# Fitting a minibinder to a pyridoxamine 5'-phosphate oxidase domain

How does a small protein hold a surface that mixes oily groups with charged ones? Covering the first releases water, while burying the second costs energy unless they find polar partners. Our site, on a bacterial pyridoxamine 5'-phosphate oxidase N-terminal domain-containing protein, presents both across helices, strands and loops.

Target: MAKKIKKEDVLKFLKKHFIMEIATISKNKPQASVVLYYIDDNFNIYFETHKETYKSKNLLKNPSISLTIWEHSKMLVQADGTTSVVKNKKRQHEIMDKLAESASMDEGFWPPLFRTGGKKYILFKIKPNWIRALDLVEKNITSKETPFVEIKF

Starting binder, 80 residues: MERIRANLLGAKEYLRNIRRLYGDEFDDFVDYFLRRVDAALREVEAGEKSEETLRREARAIAKDIIRFSLENLHVALFSN

In silico complex, binder last:
């Protein structure tokens, strides 16, 4: 028996996670990477990266982004969206605090470190165009219908 | 309780990794947070506070360390 998940269930799942896989565009090629994120109550998603990364350069040229967030036996979320840079200094500090708060939810998680070029960061906001969610709870899975719940913006 | 202790020990290892990667560049930060983690470990061993309180306190320490990392360090976000 499939239980129909709702928009509120999707937001609750997304607020319990803080790592997502993203895809950005370099010319004609997709590039995948992993980022830490924070999601607000309106499904806006925020993440930070360094200016010198491929993802930063890609998004500054082409703001289109795709993402996934999933947990085995819980939920798979997929979304497409458009990014913009968060430039306001006060807003940057607020979002950085939220990113750290989200990441601190996992008692065993520490952001991996490795020393690369410069230390300057860019903070991106993702405004989703749509979000799809698939309920992965085994007893809710059925073979007869698409199990995706869609949220459009 | 074991998970809270494990997380605090993980915080110590992370702070040591900062020192390994950056030398003494952030020693004031590392020394300060090592003291905070050690104090929290002593509270865990004392057994006088609830598990919920100790978890909240350990998470607050982790948040502060993560915030510093996001602002000041080379956090690996897996793109190049």
């Amino acid at each position: 028996m499939a239980k129909k998940i709702k928009k509120e269930d999707v937001l609750k799942f997304l607020k319990k996670h803080f790592i997502m896989e993203i895809a950005t565009i370099s010319k004609n090629k997709p590039q995948a990477s992993v980022v830490l994120y924070y999601i607000d109550d309106n499904f806006n998603i925020y993440f930070e990266t360094h200016k010198e990364t491929y993802k930063s350069k890609n998004l500054l040229k082409n703001p289109s982004i795709s993402l996934t967030i999933w947990e085995h036996s819980k939920m798979l979320v997929q979304a497409d969206g458009t990014t913009s840079v968060v430039k306001n200094k006060k807003r940057q500090h607020e979002i950085m605090d939220k990113l750290a708060e989200s990441a601190s939810m996992d008692e065993g998680f520490w952001p991996p470190l490795f020393r690369t070029g410069g230390k300057k960061y860019i903070l991106f906001k993702i405004k989703p165009n749509w979000i799809r969610a698939l309920d992965l709870v085994e007893k809710n899975i059925t073979s007869k219908e698409t199990p995706f719940v869609e949220i459009k913006f | 309780m074991e998970r809270i202790r494990a997380n605090l020990l993980g915080a110590k290892e992370y702070l040591r990794n900062i020192r390994r990667l950056y030398g003494d560049e952030f020693d004031d930060f590392v020394d300060y947070f090592l003291r905070r983690v050690d104090a929290a470990l002593r509270e865990v061993e004392a057994g006088e506070k609830s598990e919920e309180t100790l978890r909240r306190e350990a998470r607050a320490i982790a948040k502060d360390i993560i915030r510093f990392s996001l602002e000041n360090l080379h956090v690996a976000l897996f793109s190049n």

All structures and changes in binding here are computed, not measured. Each design swaps binder residues in the best sequence so far, the parent.

## Leu21Asp + Arg67Phe

Problem: Is Leu21Asp + Arg67Phe predicted to bind more tightly than the parent?

Solution: No, far less tightly, and the model cannot place the binder reliably. In the parent, Leu21 in helix 1 meets target Leu113, Phe114 and Arg115, while Arg67 in helix 3 pairs with target Asp97. Putting charge against oily residues and removing a salt bridge could each hurt.

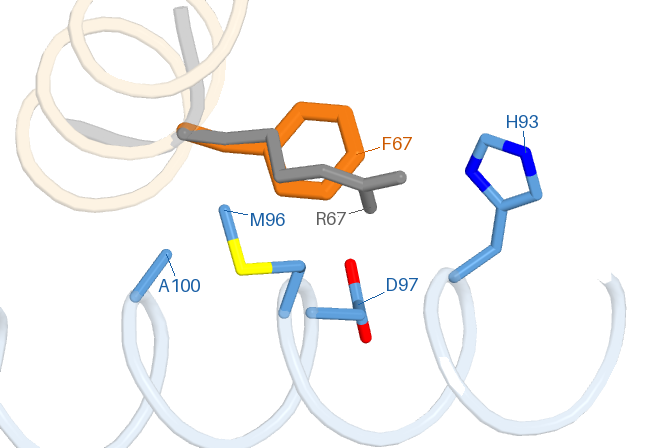
Arg67Phe, laid onto the parent's pose, near target His93, Met96, Asp97 and Ala100, with the old side chain gray, the new orange and the target blue. Here and below, any dashes link polar atoms that lie close in one sampled model; the discussion ignores those that don't recur across predictions.

## Glu25Gln + Ile66Asn

Problem: How does Glu25Gln + Ile66Asn affect the modelled bound state?

Solution: It is destabilised. Position 25, in helix 2, loses its salt bridges to target Arg115 and Lys119. In helix 3, Asn66 hydrogen-bonds to target Ser104 but gives up isoleucine's contact with target Ala103 and Pro111. Either loss may be responsible.

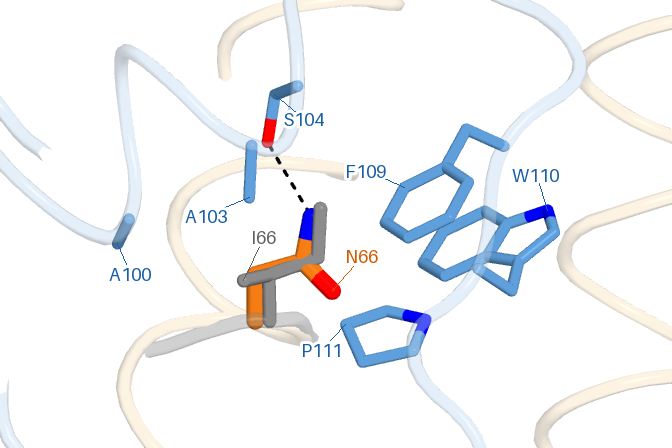
Ile66Asn among target Ala100, Ala103, Ser104, Trp110 and Pro111.

## Tyr14Val

Problem: What does Tyr14Val do to predicted binding strength?

Solution: It decreases. From helix 1, tyrosine spans target Trp110, Pro111 and Leu113 and hydrogen-bonds to the Pro111 backbone. Valine reaches only Trp110, so this loop apparently needs more than a small hydrophobe.

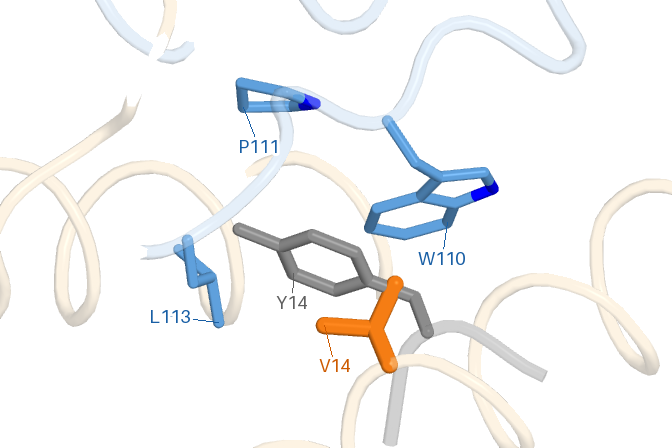
Tyr14Val beside target Trp110, Pro111 and Leu113.

## Ala11Met + Arg59Asn

Problem: What consequence is expected from Ala11Met + Arg59Asn?

Solution: Binding becomes weaker. Met11 in helix 1 meets target Trp110, as alanine does. In helix 3, Arg59 lies against target Ser104 and Met105, whereas Asn59 hardly reaches the surface. Lost reach is a plausible cause, though the swaps are not separated.

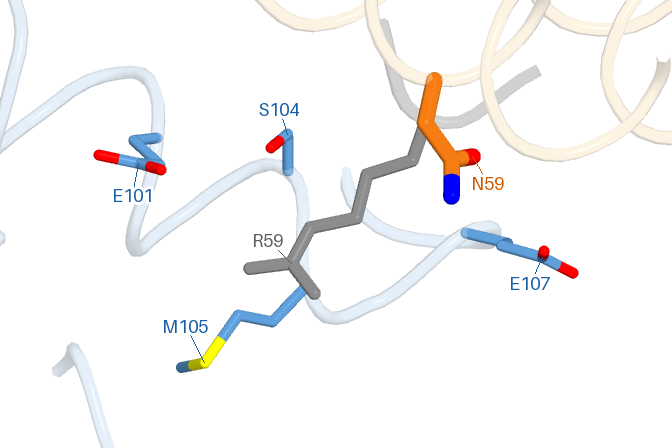
Arg59Asn near target Glu101, Ser104, Met105 and Glu107.

## Arg67Gln

Problem: Is Arg67Gln predicted to tighten binding?

Solution: No, it binds about as tightly. Glutamine loses the salt bridge to target Asp97 and contact with Met96, but stays against Asp97 and Ala100. A neutral polar group seems sufficient in this parent, which we keep.

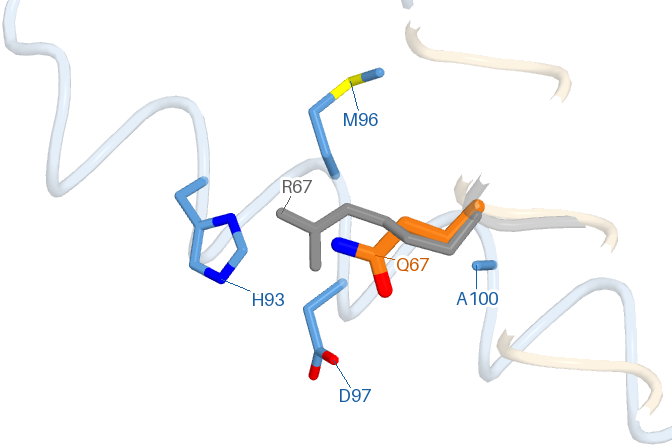
Arg67Gln beside target His93, Met96, Asp97 and Ala100.

## Ser79Asn

Problem: What happens to the computed bound state with Ser79Asn?

Solution: It is essentially unaltered. In the binder's tail loop, both side chains only graze target Thr53 and Lys55, so there is probably little to gain or lose.

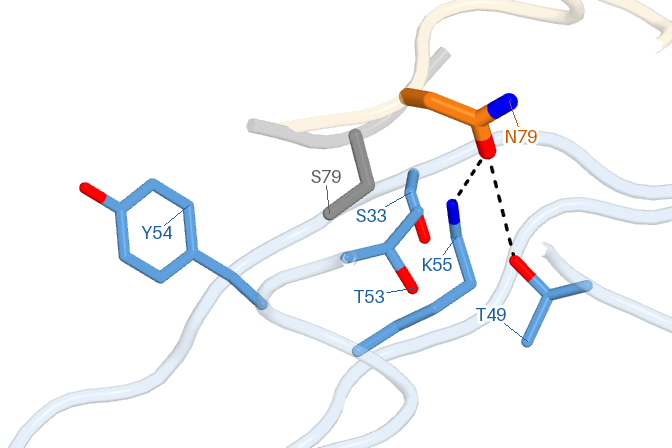
Ser79Asn near target Thr53, Tyr54 and Lys55.

## Ile65Gln

Problem: How does predicted binding strength respond to Ile65Gln?

Solution: It hardly moves. Both residues rest against target Trp110 from helix 3, and glutamine's methylene groups may stand in for isoleucine.

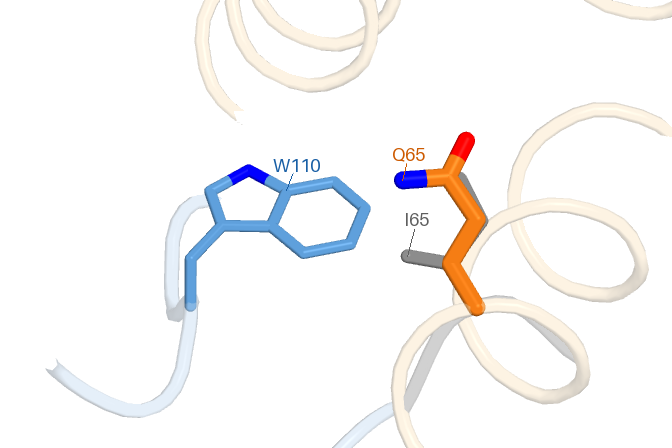
Ile65Gln against target Trp110.

## Leu73Tyr + Ala76Ser

Problem: What follows for modelled binding from Leu73Tyr + Ala76Ser?

Solution: It becomes stronger, and this design is the new parent. Tyr73, ending helix 3, retains contact with target Leu113 but loses leucine's backbone hydrogen bond to target His50. In the tail, Ser76 trades alanine's backbone bond with target Pro112 for a hydrogen bond to target Lys55. Binder His74 also loses bonds, so the contacts do not readily explain the gain.

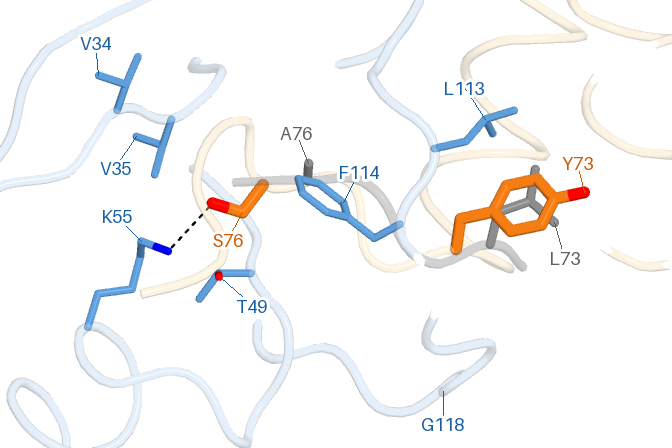
Leu73Tyr + Ala76Ser near target Thr49, Lys55, Leu113 and Phe114.

## Asn80Tyr

Problem: Should we expect Asn80Tyr to bind more tightly than this parent?

Solution: No, about equally. The binder's last residue loses a backbone hydrogen bond to target Lys55 but keeps its contact and backbone bond with target Tyr54. That bond needs no particular side chain, which may explain the tolerance.

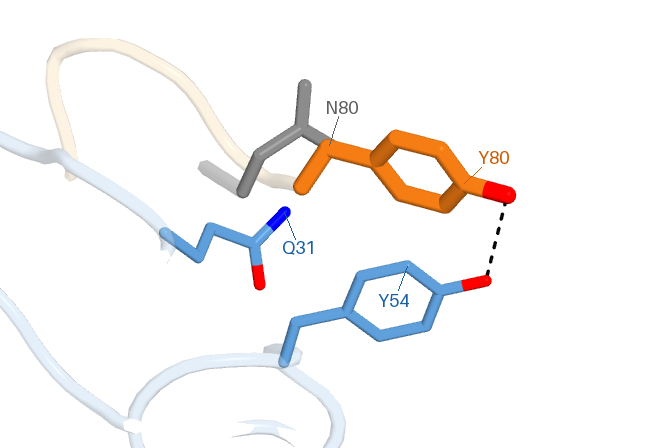
Asn80Tyr near target Gln31 and Tyr54.

## Arg67Met

Problem: How would you describe the modelled bound state after Arg67Met?

Solution: It is destabilised. Arg67 now hydrogen-bonds to target His93 as well as pairing with Asp97. Methionine touches target Met96, Asp97 and Ala100 but makes neither polar link. Since glutamine is tolerated, albeit in the earlier parent, polarity may matter more than charge.

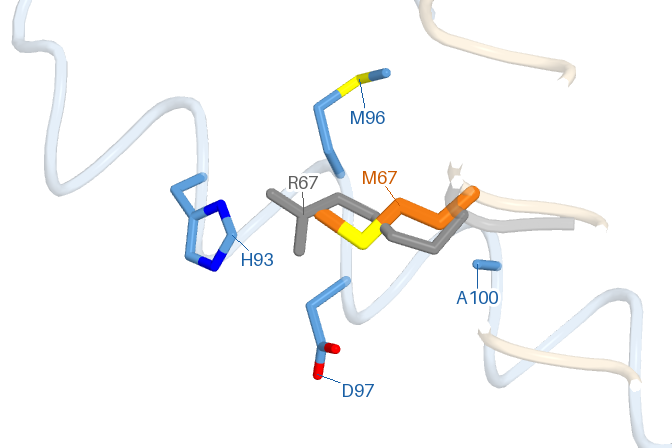
Arg67Met beside target His93, Met96, Asp97 and Ala100.

## His74Asn

Problem: What is the impact of His74Asn on predicted binding strength?

Solution: It is practically unaffected. This tail residue keeps contact with target His50 and lets go of Thr53 and Thr116, which suggests those contacts contribute little.

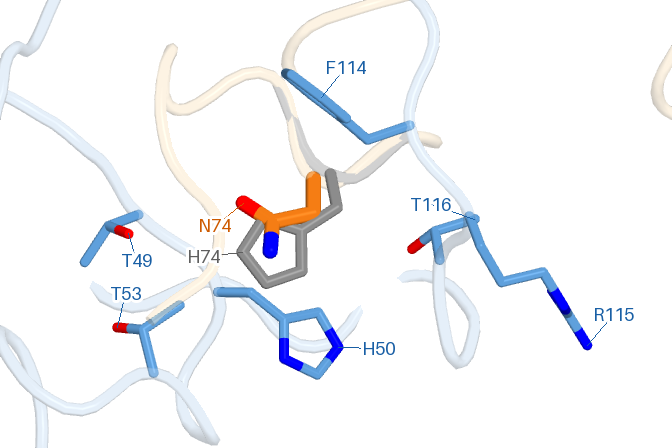
His74Asn near target His50, Thr53 and Thr116.

## Asn17Glu + Phe78Leu

Problem: What does Asn17Glu + Phe78Leu mean for computed binding?

Solution: Little changes. Glu17 in helix 1 settles against target Leu113, which asparagine only brushes. In the tail, Leu78 loses phenylalanine's contacts with target Val34 and Lys55. The effects may cancel, or both may be small.

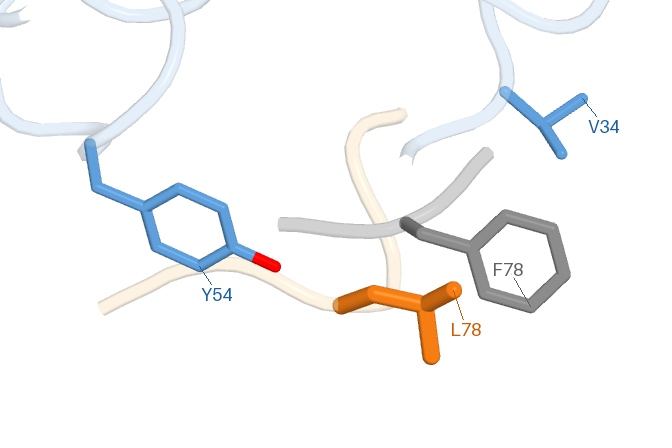
Phe78Leu near target Val34 and Tyr54.

## Ile66Thr

Problem: Does Ile66Thr bind more tightly in the prediction?

Solution: No, less tightly. Threonine keeps target Ala100 and Pro111 but loses Ala103, Ser104 and Trp110. This lone swap, consistent with the Asn66 design, suggests that nonpolar bulk is needed between the target's helix and loop.

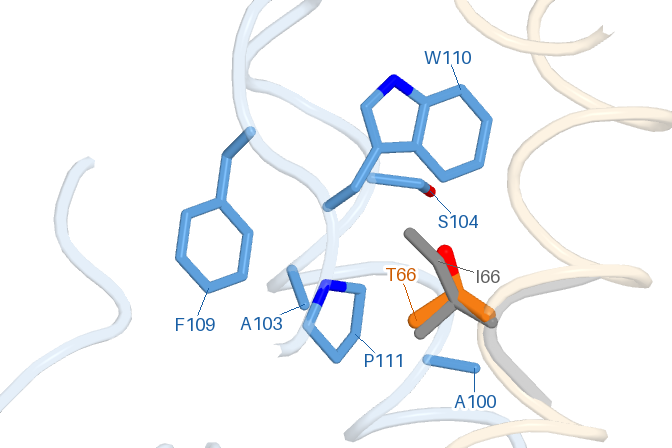
Ile66Thr among target Ala100, Ala103, Ser104, Trp110 and Pro111.

## His74Tyr + Leu77Phe

Problem: How does the computed bound state fare with His74Tyr + Leu77Phe?

Solution: It stays about the same. Tyr74 leaves target His50, Thr53 and Thr116 and only skims Pro112. In the tail, Phe77 meets the same target residues as leucine: Ile19, Val34, Phe109 and Pro112. This oily patch seems to accept either.

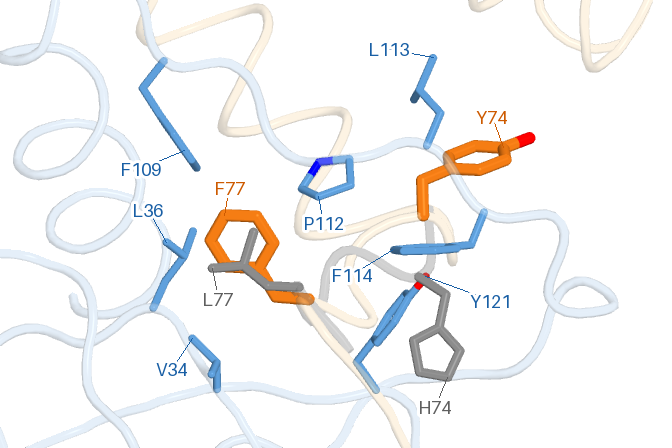
His74Tyr + Leu77Phe near target Val34, Phe109, Pro112 and Leu113.

## Asn7Arg

Problem: Where does Asn7Arg take predicted binding strength?

Solution: It increases, and this design becomes the parent. From helix 1, arginine keeps asparagine's contact with target Glu107 and adds a hydrogen bond to the target's Ser104 backbone. Its length and positive charge probably suit this acidic stretch. Binder Ser69 also gains contact with target Pro111.

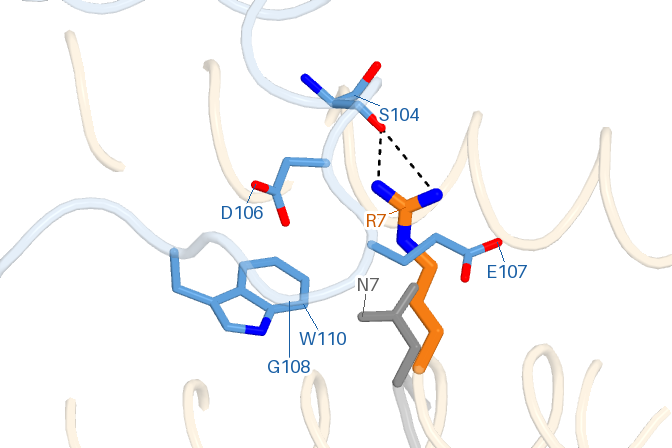
Asn7Arg near target Ser104, Asp106 and Glu107.

## His74Asp + Leu77Phe

Problem: What change in binding is expected from His74Asp + Leu77Phe?

Solution: Essentially none. Asp74 retains target His50 but loses Tyr121, a histidine contact in this parent. Phe77 adds target Ile19 and Phe109 to leucine's Val34, Leu36 and Pro112. Broader contact brings no net benefit here.

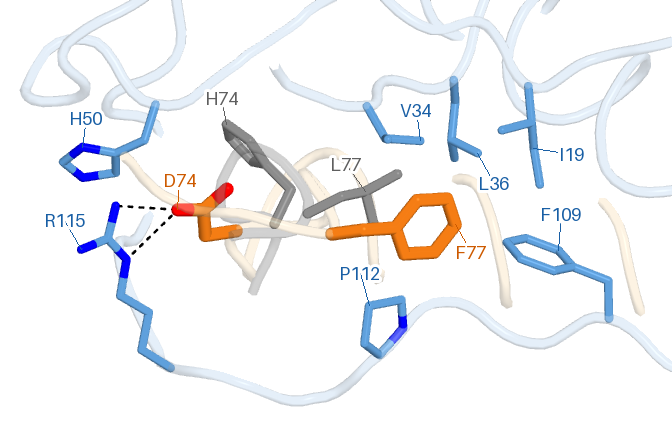
His74Asp + Leu77Phe near target Ile19, Val34, His50 and Phe109.

## His74Asp + Ser76Ala

Problem: Is His74Asp + Ser76Ala predicted to grip more tightly than the parent?

Solution: No, about as tightly. Asp74 again keeps only target His50, and Ala76 forfeits the hydrogen bond to target Lys55. That bond looks dispensable, hinting that Tyr73 supplies the earlier gain, though no design isolates it.

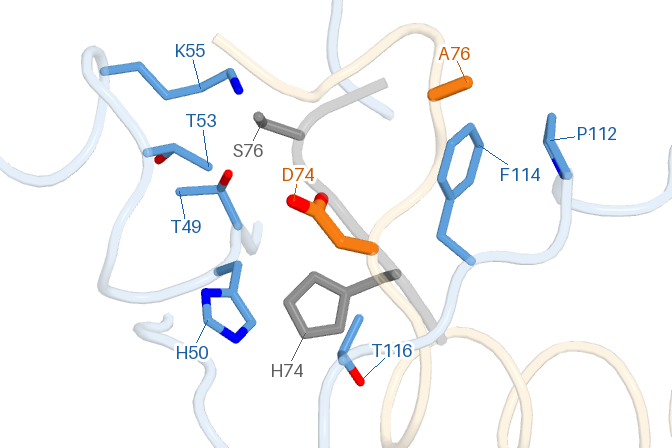
His74Asp + Ser76Ala near target His50, Lys55, Pro112 and Phe114.

## What this target wants

The best design carries Asn7Arg + Leu73Tyr + Ala76Ser. It is predicted to bind far better than the start, with a confidently modelled interface.

Final binder: MERIRARLLGAKEYLRNIRRLYGDEFDDFVDYFLRRVDAALREVEAGEKSEETLRREARAIAKDIIRFSLENYHVSLFSN

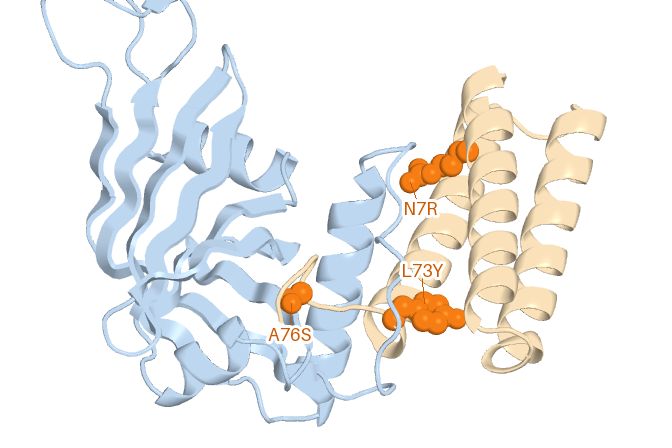
The final complex, target pale blue and binder pale orange, with side chains that differ from the start as orange spheres.

The predictions favor a close cover over target Trp110, Pro111 and Leu113. Binder position 14 wants tyrosine's ring and hydroxyl, and position 66 a nonpolar side chain like isoleucine. Tyr73 also meets this loop and is favored together with Ser76.

Along the target's acidic stretch from Asp97 to Glu107, they favor long polar side chains: arginine at binder position 7, and arginine or possibly glutamine at 67. Leu21, Glu25 and Arg59 are prudent to keep, although each is changed only in a pair.

Binder positions 65, 74, 79 and 80 tolerate the swaps tried, and 77 accepts leucine or phenylalanine. The predictions argue against shrinking Tyr14, making Ile66 smaller or polar, and putting an oily residue at 67, opposite target Asp97.